How does a helix grip a surface that offers exposed loop backbone, a few small hydrophobic side chains and scattered charges? Burying those greasy patches helps binding, but any polar group covered along the way needs a partner to replace the water it loses. That is the problem at this site on a phosphotyrosine protein phosphatase I domain-containing protein from Novibacillus thermophilus. All structures and binding effects here are computed, and none has been measured.

Target sequence: MRILFVCTGNTCRSPMAEGLFRRLARESELDVDVRSAGVAAIPGADFADNAVTVLKEREALFEGSATAVSPEIMAWADIVLVMTAQHKQSLSARFTEHAGKIHLLKEYVNENERERRQSQNADRPKENGEAPASNDITDPVGGTLDDYRHCADELESLLRRLVARLKAQGT

Starting design, a 75-residue minibinder: SIEDLAWQITVTNAKIEHYDQYYANAMRNIKRRMAESGGEEPKEEADRLTKAYNAIRGALLGRKAKLEAELKEAQ

Predicted starting complex, target first:
């Protein structure tokens, strides 16, 4: 299975997602090919220093540089996982033939978790009047190392759920 | 083509939003450091960052306006 992570620049969120997921998939013996790209990436640009530092800390560093989204990489992917609702809208409008495989990462894994939880706790009441939590993953660009660590914590949590979902599907 | 121009506008908008987030995050860090230690170095850093941000954002808005005009003429 071929998985593509997409953010804006392919220097912060999507390289961290790629590296973290490569490690988690290897640890779980999940047979996947993983790449990342950016909507507005500068091809060949270095990953952000703080993203590289976070990946080193988590034993998830890999060789690579920024890659721009292209028709070729969109065709390569079996699943495209994006960081924001705006990413999903923009890619779906440009690559209409691939719209069905483009998912918001946080929504994709939370849909599966929400259904599993509802099945196990069907009597648990839903709270009324609560606004939906954002399904966007905030860009740490320009932030501190701690900002990148917080982003990586969120990504790793989501990516562990992604591994569980893909293993349940027999990948 | 019209589709290619529309995509270039999308990419330009994405760059503007990305740099706005960069500025917001970097400025938050500078303001925190000013509150923790004070001094002129963080203030001078903030002024330099704001000047560069305004220049880069202005260039991107100019590129967007040019692409939008080209798209209008292609229609």
């Amino acid at each position: 299975m071929r998985i593509l992570f997409v953010c804006t620049g392919n220097t912060c969120r999507s390289p961290m997602a790629e590296g973290l997921f490569r490690r988690l998939a290897r640890e779980s013996e999940l047979d996947v090919d993983v790449r990342s790209a950016g909507v507005a990436a500068i091809p060949g640009a270095d990953f952000a220093d703080n993203a590289v530092t976070v990946l080193k800390e988590r034993e998830a560093l890999f060789e690579g540089s920024a890659t721009a989204v292209s028709p070729e990489i969109m065709a390569w992917a079996d699943i495209v996982l994006v960081m924001t609702a705006q990413h999903k809208q923009s890619l779906s409008a440009r690559f209409t033939e691939h719209a069905g495989k483009i998912h918001l990462l946080k929504e994709y894994v939370n849909e599966n978790e929400r259904e599993r939880r509802q099945s196990q706790n069907a009597d648990r009441p839903k709270e009324n009047g609560e606004a939906p939590a954002s399904n966007d993953i905030t860009d740490p660009v320009g932030g501190t190392l701690d900002d990148y660590r917080h982003c990586a914590d969120e990504l790793e949590s989501l990516l562990r759920r992604l591994v569980a979902r893909l293993k349940a599907q027999g990948t | 083509s019209i589709e290619d121009l529309a995509w270039q506008i999308t990419v330009t908008n994405a760059k503007i939003e990305h740099y706005d987030q960069y500025y917001a995050n970097a400025m938050r860090n500078i303001k925190r450091r000013m509150a923790e230690s004070g001094g002129e170095e963080p203030k001078e850093e903030a002024d330099r960052l704001t000047k560069a941000y305004n220049a880069i954002r202005g260039a991107l808005l100019g590129r967007k306006a040019k692409l939008e005009a080209e798209l209008k003429e292609a229609q």

The binder lays its first helix across the site. At one end, its E3 and D4 form salt bridges with target R94, while its W7 rests against target V39 and R94. Further along, the helix passes target A40 and then follows the target loop from D139 to T144. Every substitution is made in the binder, starting from the best design so far.

## Candidate 1

Q: What happens when K15Y and R32I are made together?

A: Predicted affinity decreases sharply. Binder K15 originally lies against target A40, and R32 only grazes target T144; the variant cannot be placed reliably. Both substitutions remove a flexible, positively charged side chain, but their effects cannot be separated. The starting design stays.

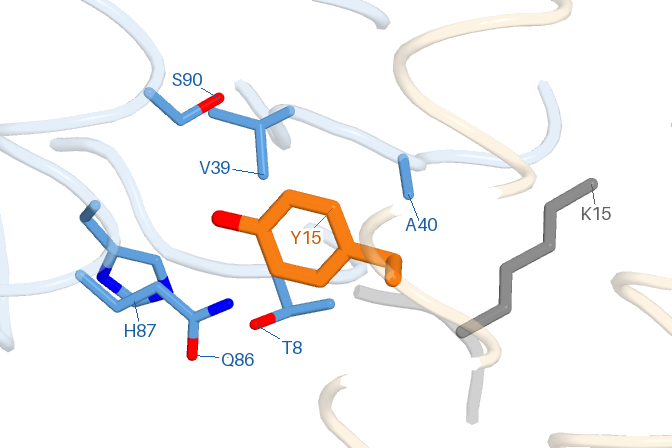
K15Y near target V39, A40 and H87, with the old side chain gray, the new one orange and target residues blue. Here and below, any dashes link polar atoms that lie close in one sampled model; only those that persist from model to model count as bonds in the text.

## Candidate 2

Q: How does E3Q affect binding?

A: Predicted affinity is essentially unchanged. The salt bridge to target R94 gives way to packing on that residue and a hydrogen bond to its backbone. A neutral amide seems an adequate replacement, perhaps because binder D4 also offers a negative charge. E3 is retained.

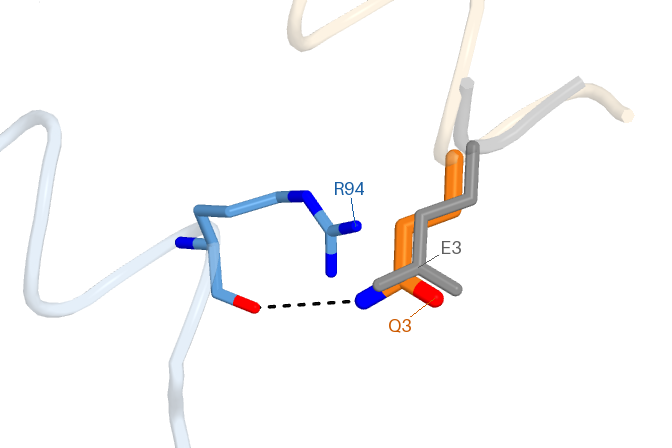
E3Q beside target R94.

## Candidate 3

Q: What does shortening a side chain with Q21N do?

A: The candidate is predicted to bind about as well as before. Binder Q21 leans on target D139 and V141, whereas asparagine, one methylene shorter, hardly reaches them. That packing apparently contributes little, and Q21 stays.

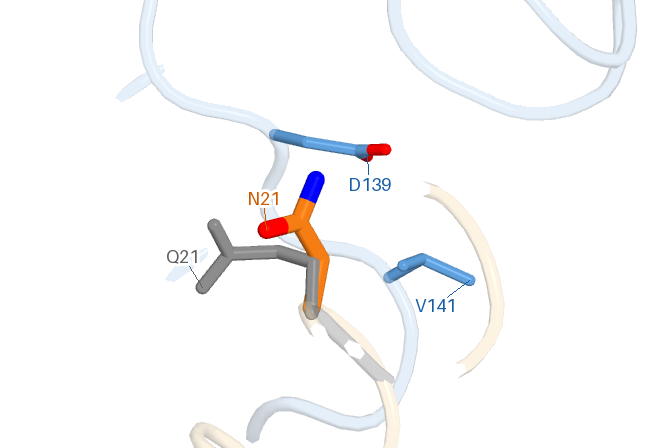
Q21N with target D139 and V141.

## Candidate 4

Q: How do A14G and Y22V fare as a pair?

A: They make a far poorer predicted binder, with no dependable binding geometry. Binder A14 only brushes target T8, V39 and A40, while Y22 covers target V141 and G142. Glycine may loosen the helix, and valine lacks the ring's reach. Either could be responsible, and both are dropped.

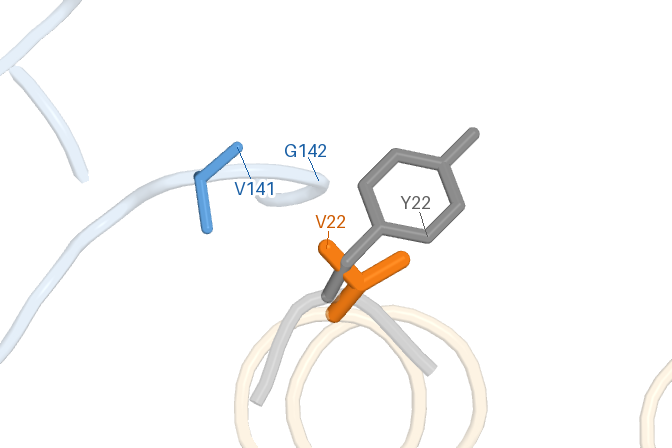
Y22V next to target V141 and G142.

## Candidate 5

Q: What follows from combining V11I and A14R?

A: The pair is predicted to diminish binding greatly, leaving the binder's placement uncertain. Isoleucine adds a methyl group where binder V11 meets target A40. Arginine puts a long, charged side chain where A14 sat close to target T8, V39 and A40. Crowding or a buried charge is plausible, though this candidate cannot single out either substitution. Neither is kept.

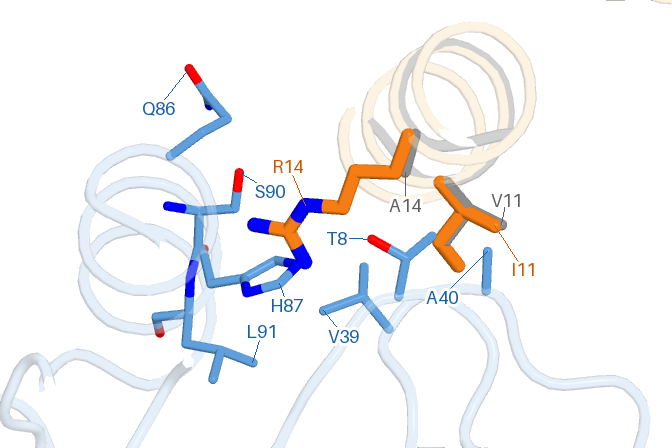
A14R and V11I laid onto the earlier design's pose, near target T8, V39, A40 and H87.

## Candidate 6

Q: What is the effect of Y22D alone?

A: Predicted affinity falls steeply, and no convincing complex emerges. The binder loses the ring that lay over target V141 and G142 and gains a short carboxylate, which is costly to remove from water. This suggests that the loop needs a broad, largely nonpolar cover, which would also fit the result with Y22V in candidate 4. Y22 stays.

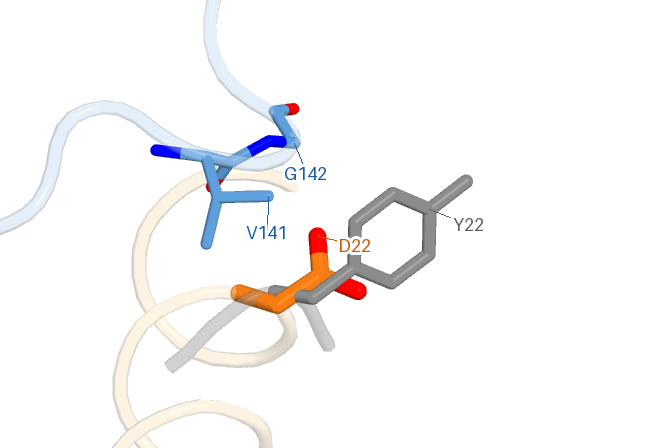
Y22D at target V141 and G142.

## Candidate 7

Q: What does A14F do?

A: It is predicted to boost binding. Where alanine made only glancing contact, phenylalanine nestles against target T8, V39, Q86, H87 and S90. Elsewhere, binder W7 gains contact with target S90, and E3 gains a backbone hydrogen bond to target R94.

The likely explanation is that the ring fills a hollow that alanine left mostly empty. Glycine could not fill it, and arginine would bring a charge into it. A14F is carried forward in the new best design so far.

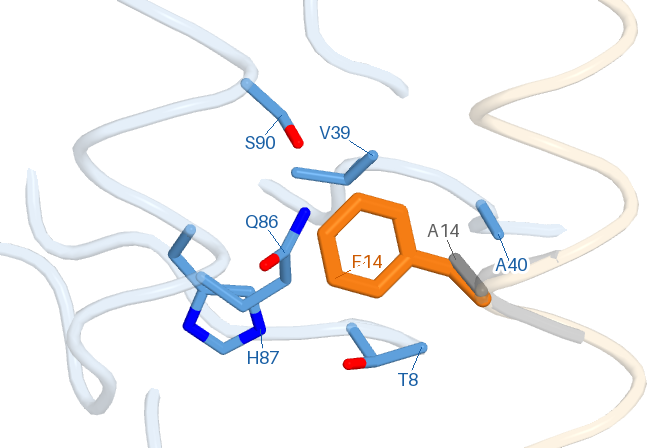
A14F among target T8, V39, Q86, H87 and S90.

## Candidate 8

Q: How does the design respond to F14V with N25Y?

A: It is predicted to bind much worse, and its position on the target becomes unclear. Valine is too short to span the surface that binder F14 covers. Tyrosine removes the N25 amide, which hydrogen-bonds to the backbone of target D139 and V141 and sits against target G142. Either loss could explain the result, so both substitutions are discarded.

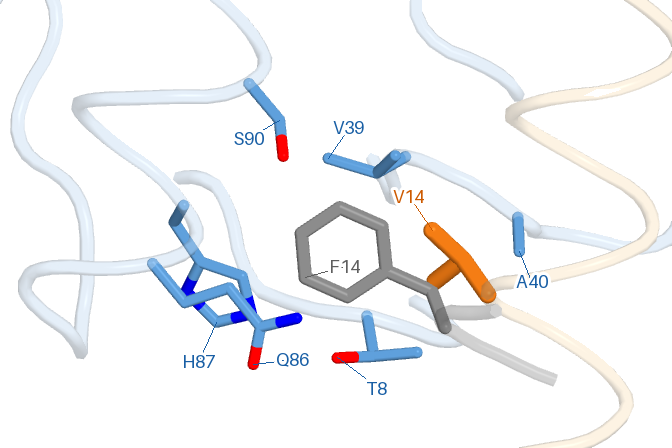
F14V with target T8, V39, Q86, H87 and S90.

## Candidate 9

Q: What comes of pairing H18M with Y19K?

A: The candidate is a better predicted binder. At this stage binder H18 touches target T8 and V141, and methionine keeps only the T8 contact. Neither tyrosine nor lysine at binder position 19 contacts the target consistently.

The contacts do not explain the gain. Flexible, nonpolar methionine may sit more comfortably beside binder F14, or lysine may suit an exposed helix position, but neither is tested alone. Both are carried forward in the best design so far.

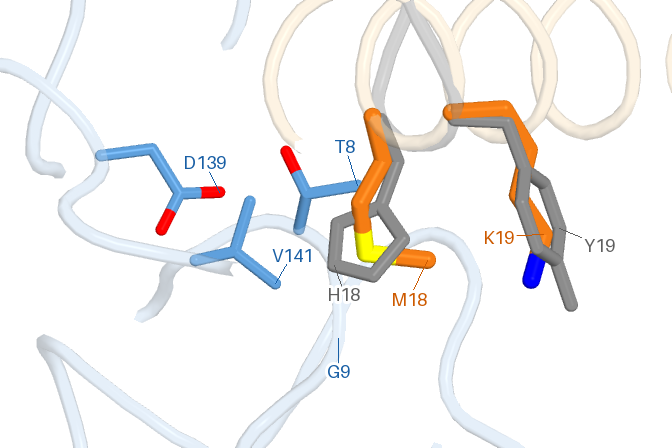
H18M and Y19K, shown with target T8, G9, D139 and V141.

## Candidate 10

Q: What does a positive charge from N29R change?

A: Predicted binding holds level. Like asparagine, arginine rests on target T144, and it adds a hydrogen bond to the backbone of target G142. At the edge of the interface, such a bond may simply replace one to water. N29 remains.

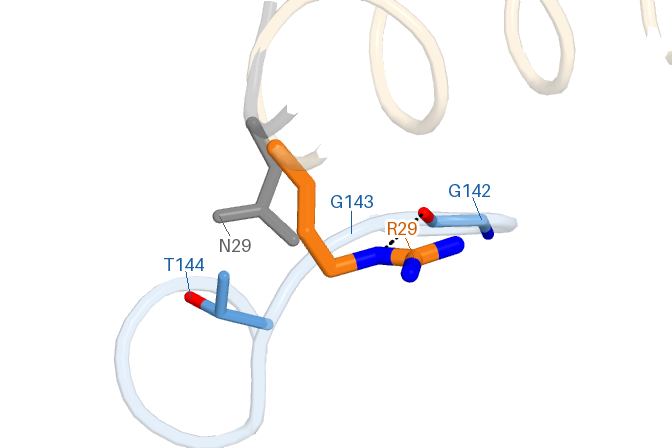
N29R along target G142, G143 and T144.

## Candidate 11

Q: How do E3Q and Q21I behave together?

A: They leave predicted affinity about where it was. Binder position 3 trades its backbone hydrogen bond with target R94 for packing against that residue. Isoleucine at position 21 meets target D139 and V141, as glutamine did. Together with candidates 2 and 3, this suggests that both positions are permissive. Neither substitution is adopted.

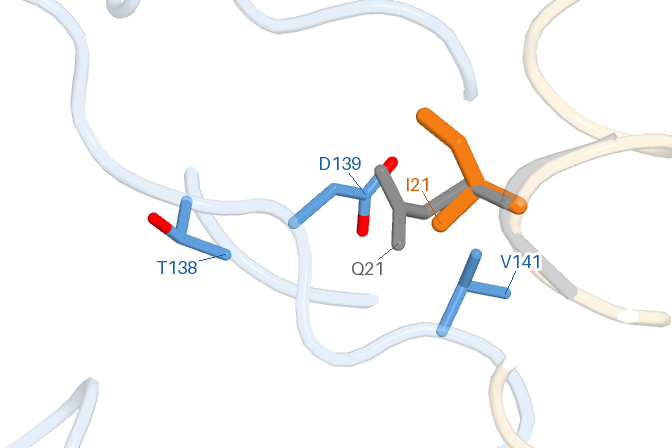
Q21I beside target T138, D139 and V141.

## Candidate 12

Q: What happens when E3Y introduces an aromatic ring?

A: The candidate is neither a better nor a poorer predicted binder. The backbone hydrogen bond with target R94 persists, and the ring finds no additional partner. Binder position 3 again seems not to need its charge, and the best design so far stands.

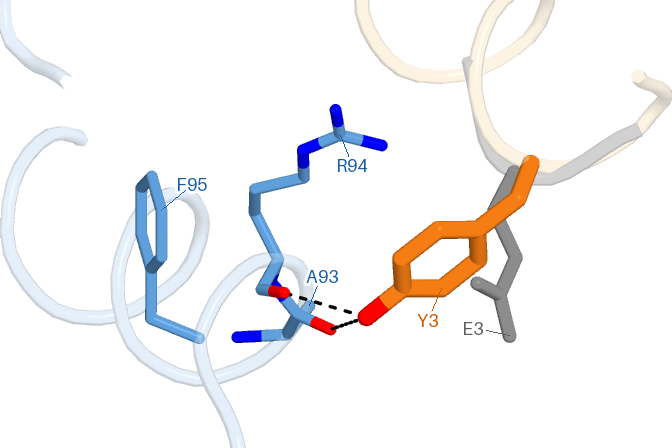
E3Y near target A93, R94 and F95.

## Candidate 13

Q: What is the result of N29K?

A: Predicted affinity barely moves. Lysine keeps the contact with target T144, adds packing on target G143, and hydrogen-bonds to the backbone of target G142 and G143. The cost of pinning down a long, well-hydrated side chain may cancel these gains. It is not retained.

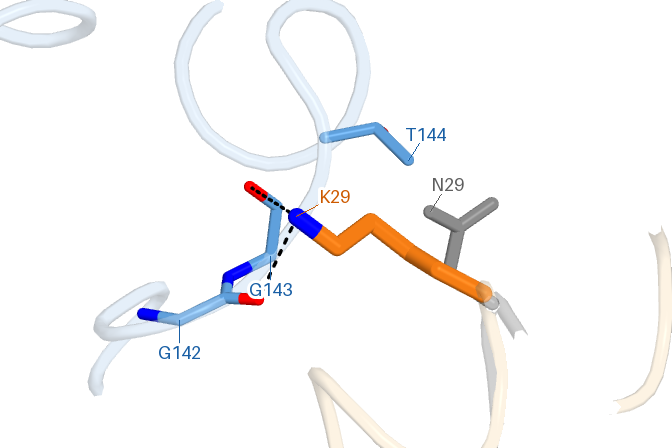
N29K against target G142, G143 and T144.

## Candidate 14

Q: How does the longer amide of N29Q compare?

A: It is predicted to bind much the same. Glutamine stays on target T144 and reaches the backbone of target G142 and G143 with hydrogen bonds, while binder N25 picks up contact with target G143. These bonds bring no evident benefit from a neutral donor either, so N29 stays.

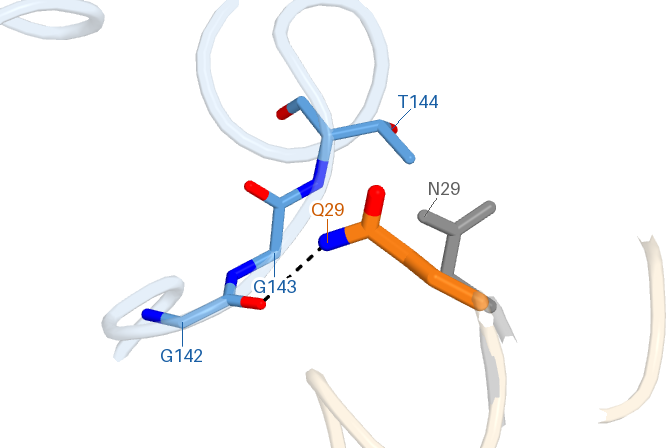
N29Q with target G142, G143 and T144.

## Candidate 15

Q: What does N29H do at the same position?

A: No appreciable change in binding is predicted. Histidine simply lies against target T144, as asparagine does, and is not adopted. Every residue tried here shares that contact and performs alike, with or without hydrogen bonds to the loop.

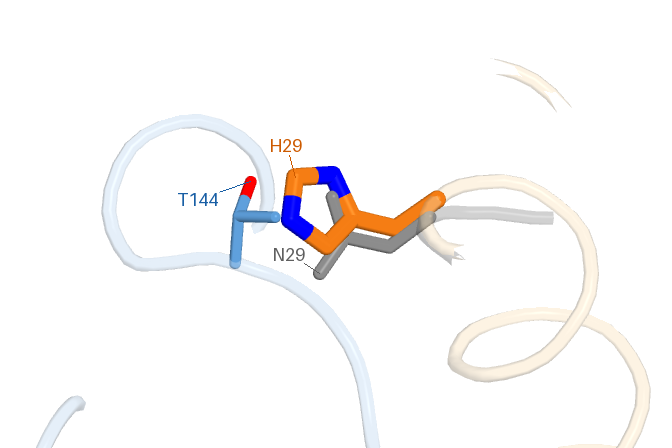
N29H beside target T144.

## Candidate 16

Q: What is the effect of D4E with A55K?

A: Predicted affinity stays roughly constant. Glutamate preserves the salt bridge from binder position 4 to target R94, although binder E3 loses its backbone hydrogen bond there. Position 55, on the binder's second helix, has no lasting target contact before or after. The flexible arginine appears to accept either acid length, and the pair is set aside.

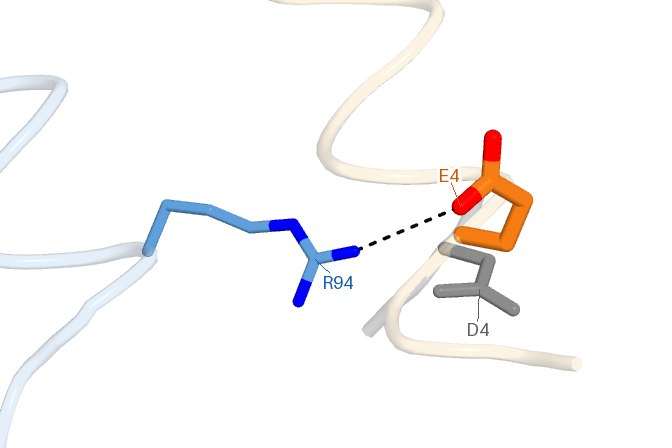
D4E with target R94.

## Candidate 17

Q: How does V11I fare alongside A26V?

A: The pair is predicted to leave binding about the same, and is not kept. Isoleucine maintains the contact with target A40. Binder position 26 exchanges a backbone-to-backbone hydrogen bond with target G142 for packing on it, and binder W7 gains contact with target F95. Tolerance of V11I here points to A14R as the likelier cause of the drop in candidate 5, although the surrounding design differs.

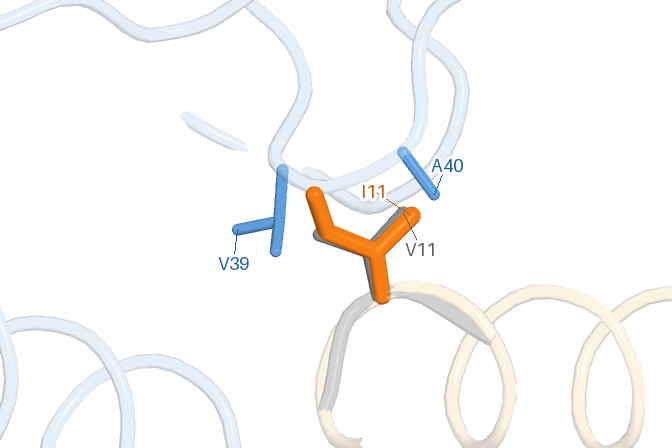
V11I next to target V39 and A40.

The best design overall is candidate 9, which carries A14F, H18M and Y19K. It is a better predicted binder than the start, and its interface is modelled with confidence.

Final sequence: SIEDLAWQITVTNFKIEMKDQYYANAMRNIKRRMAESGGEEPKEEADRLTKAYNAIRGALLGRKAKLEAELKEAQ

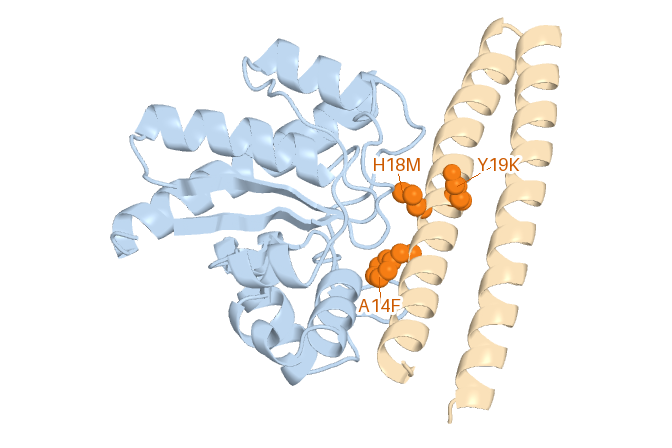
The whole final complex, with the target pale blue, the binder pale orange and the side chains that differ from the start as orange spheres.

## What this target wants

The predictions favor aromatic side chains at two binder positions: phenylalanine at 14, between target T8, V39, Q86, H87 and S90, and tyrosine at 22, over target V141 and G142. They also favor methionine at 18 together with lysine at 19.

The best design supports these with W7 against target V39, S90 and R94, valine at 11 (isoleucine is tolerated) and K15 on target A40, an acid at 4 facing target R94, and N25 bonded to the target loop's backbone. W7 is never varied, and position 4 is always acidic, so their necessity is untested.

The predictions argue against aspartate at 22. With less certainty, since these changes came in pairs, they also disfavor valine at 22, glycine, valine or arginine at 14, and tyrosine at 15 or 25. Positions 3, 21 and 29 accept varied side chains, and extra hydrogen bonds from position 29 bring no predicted gain.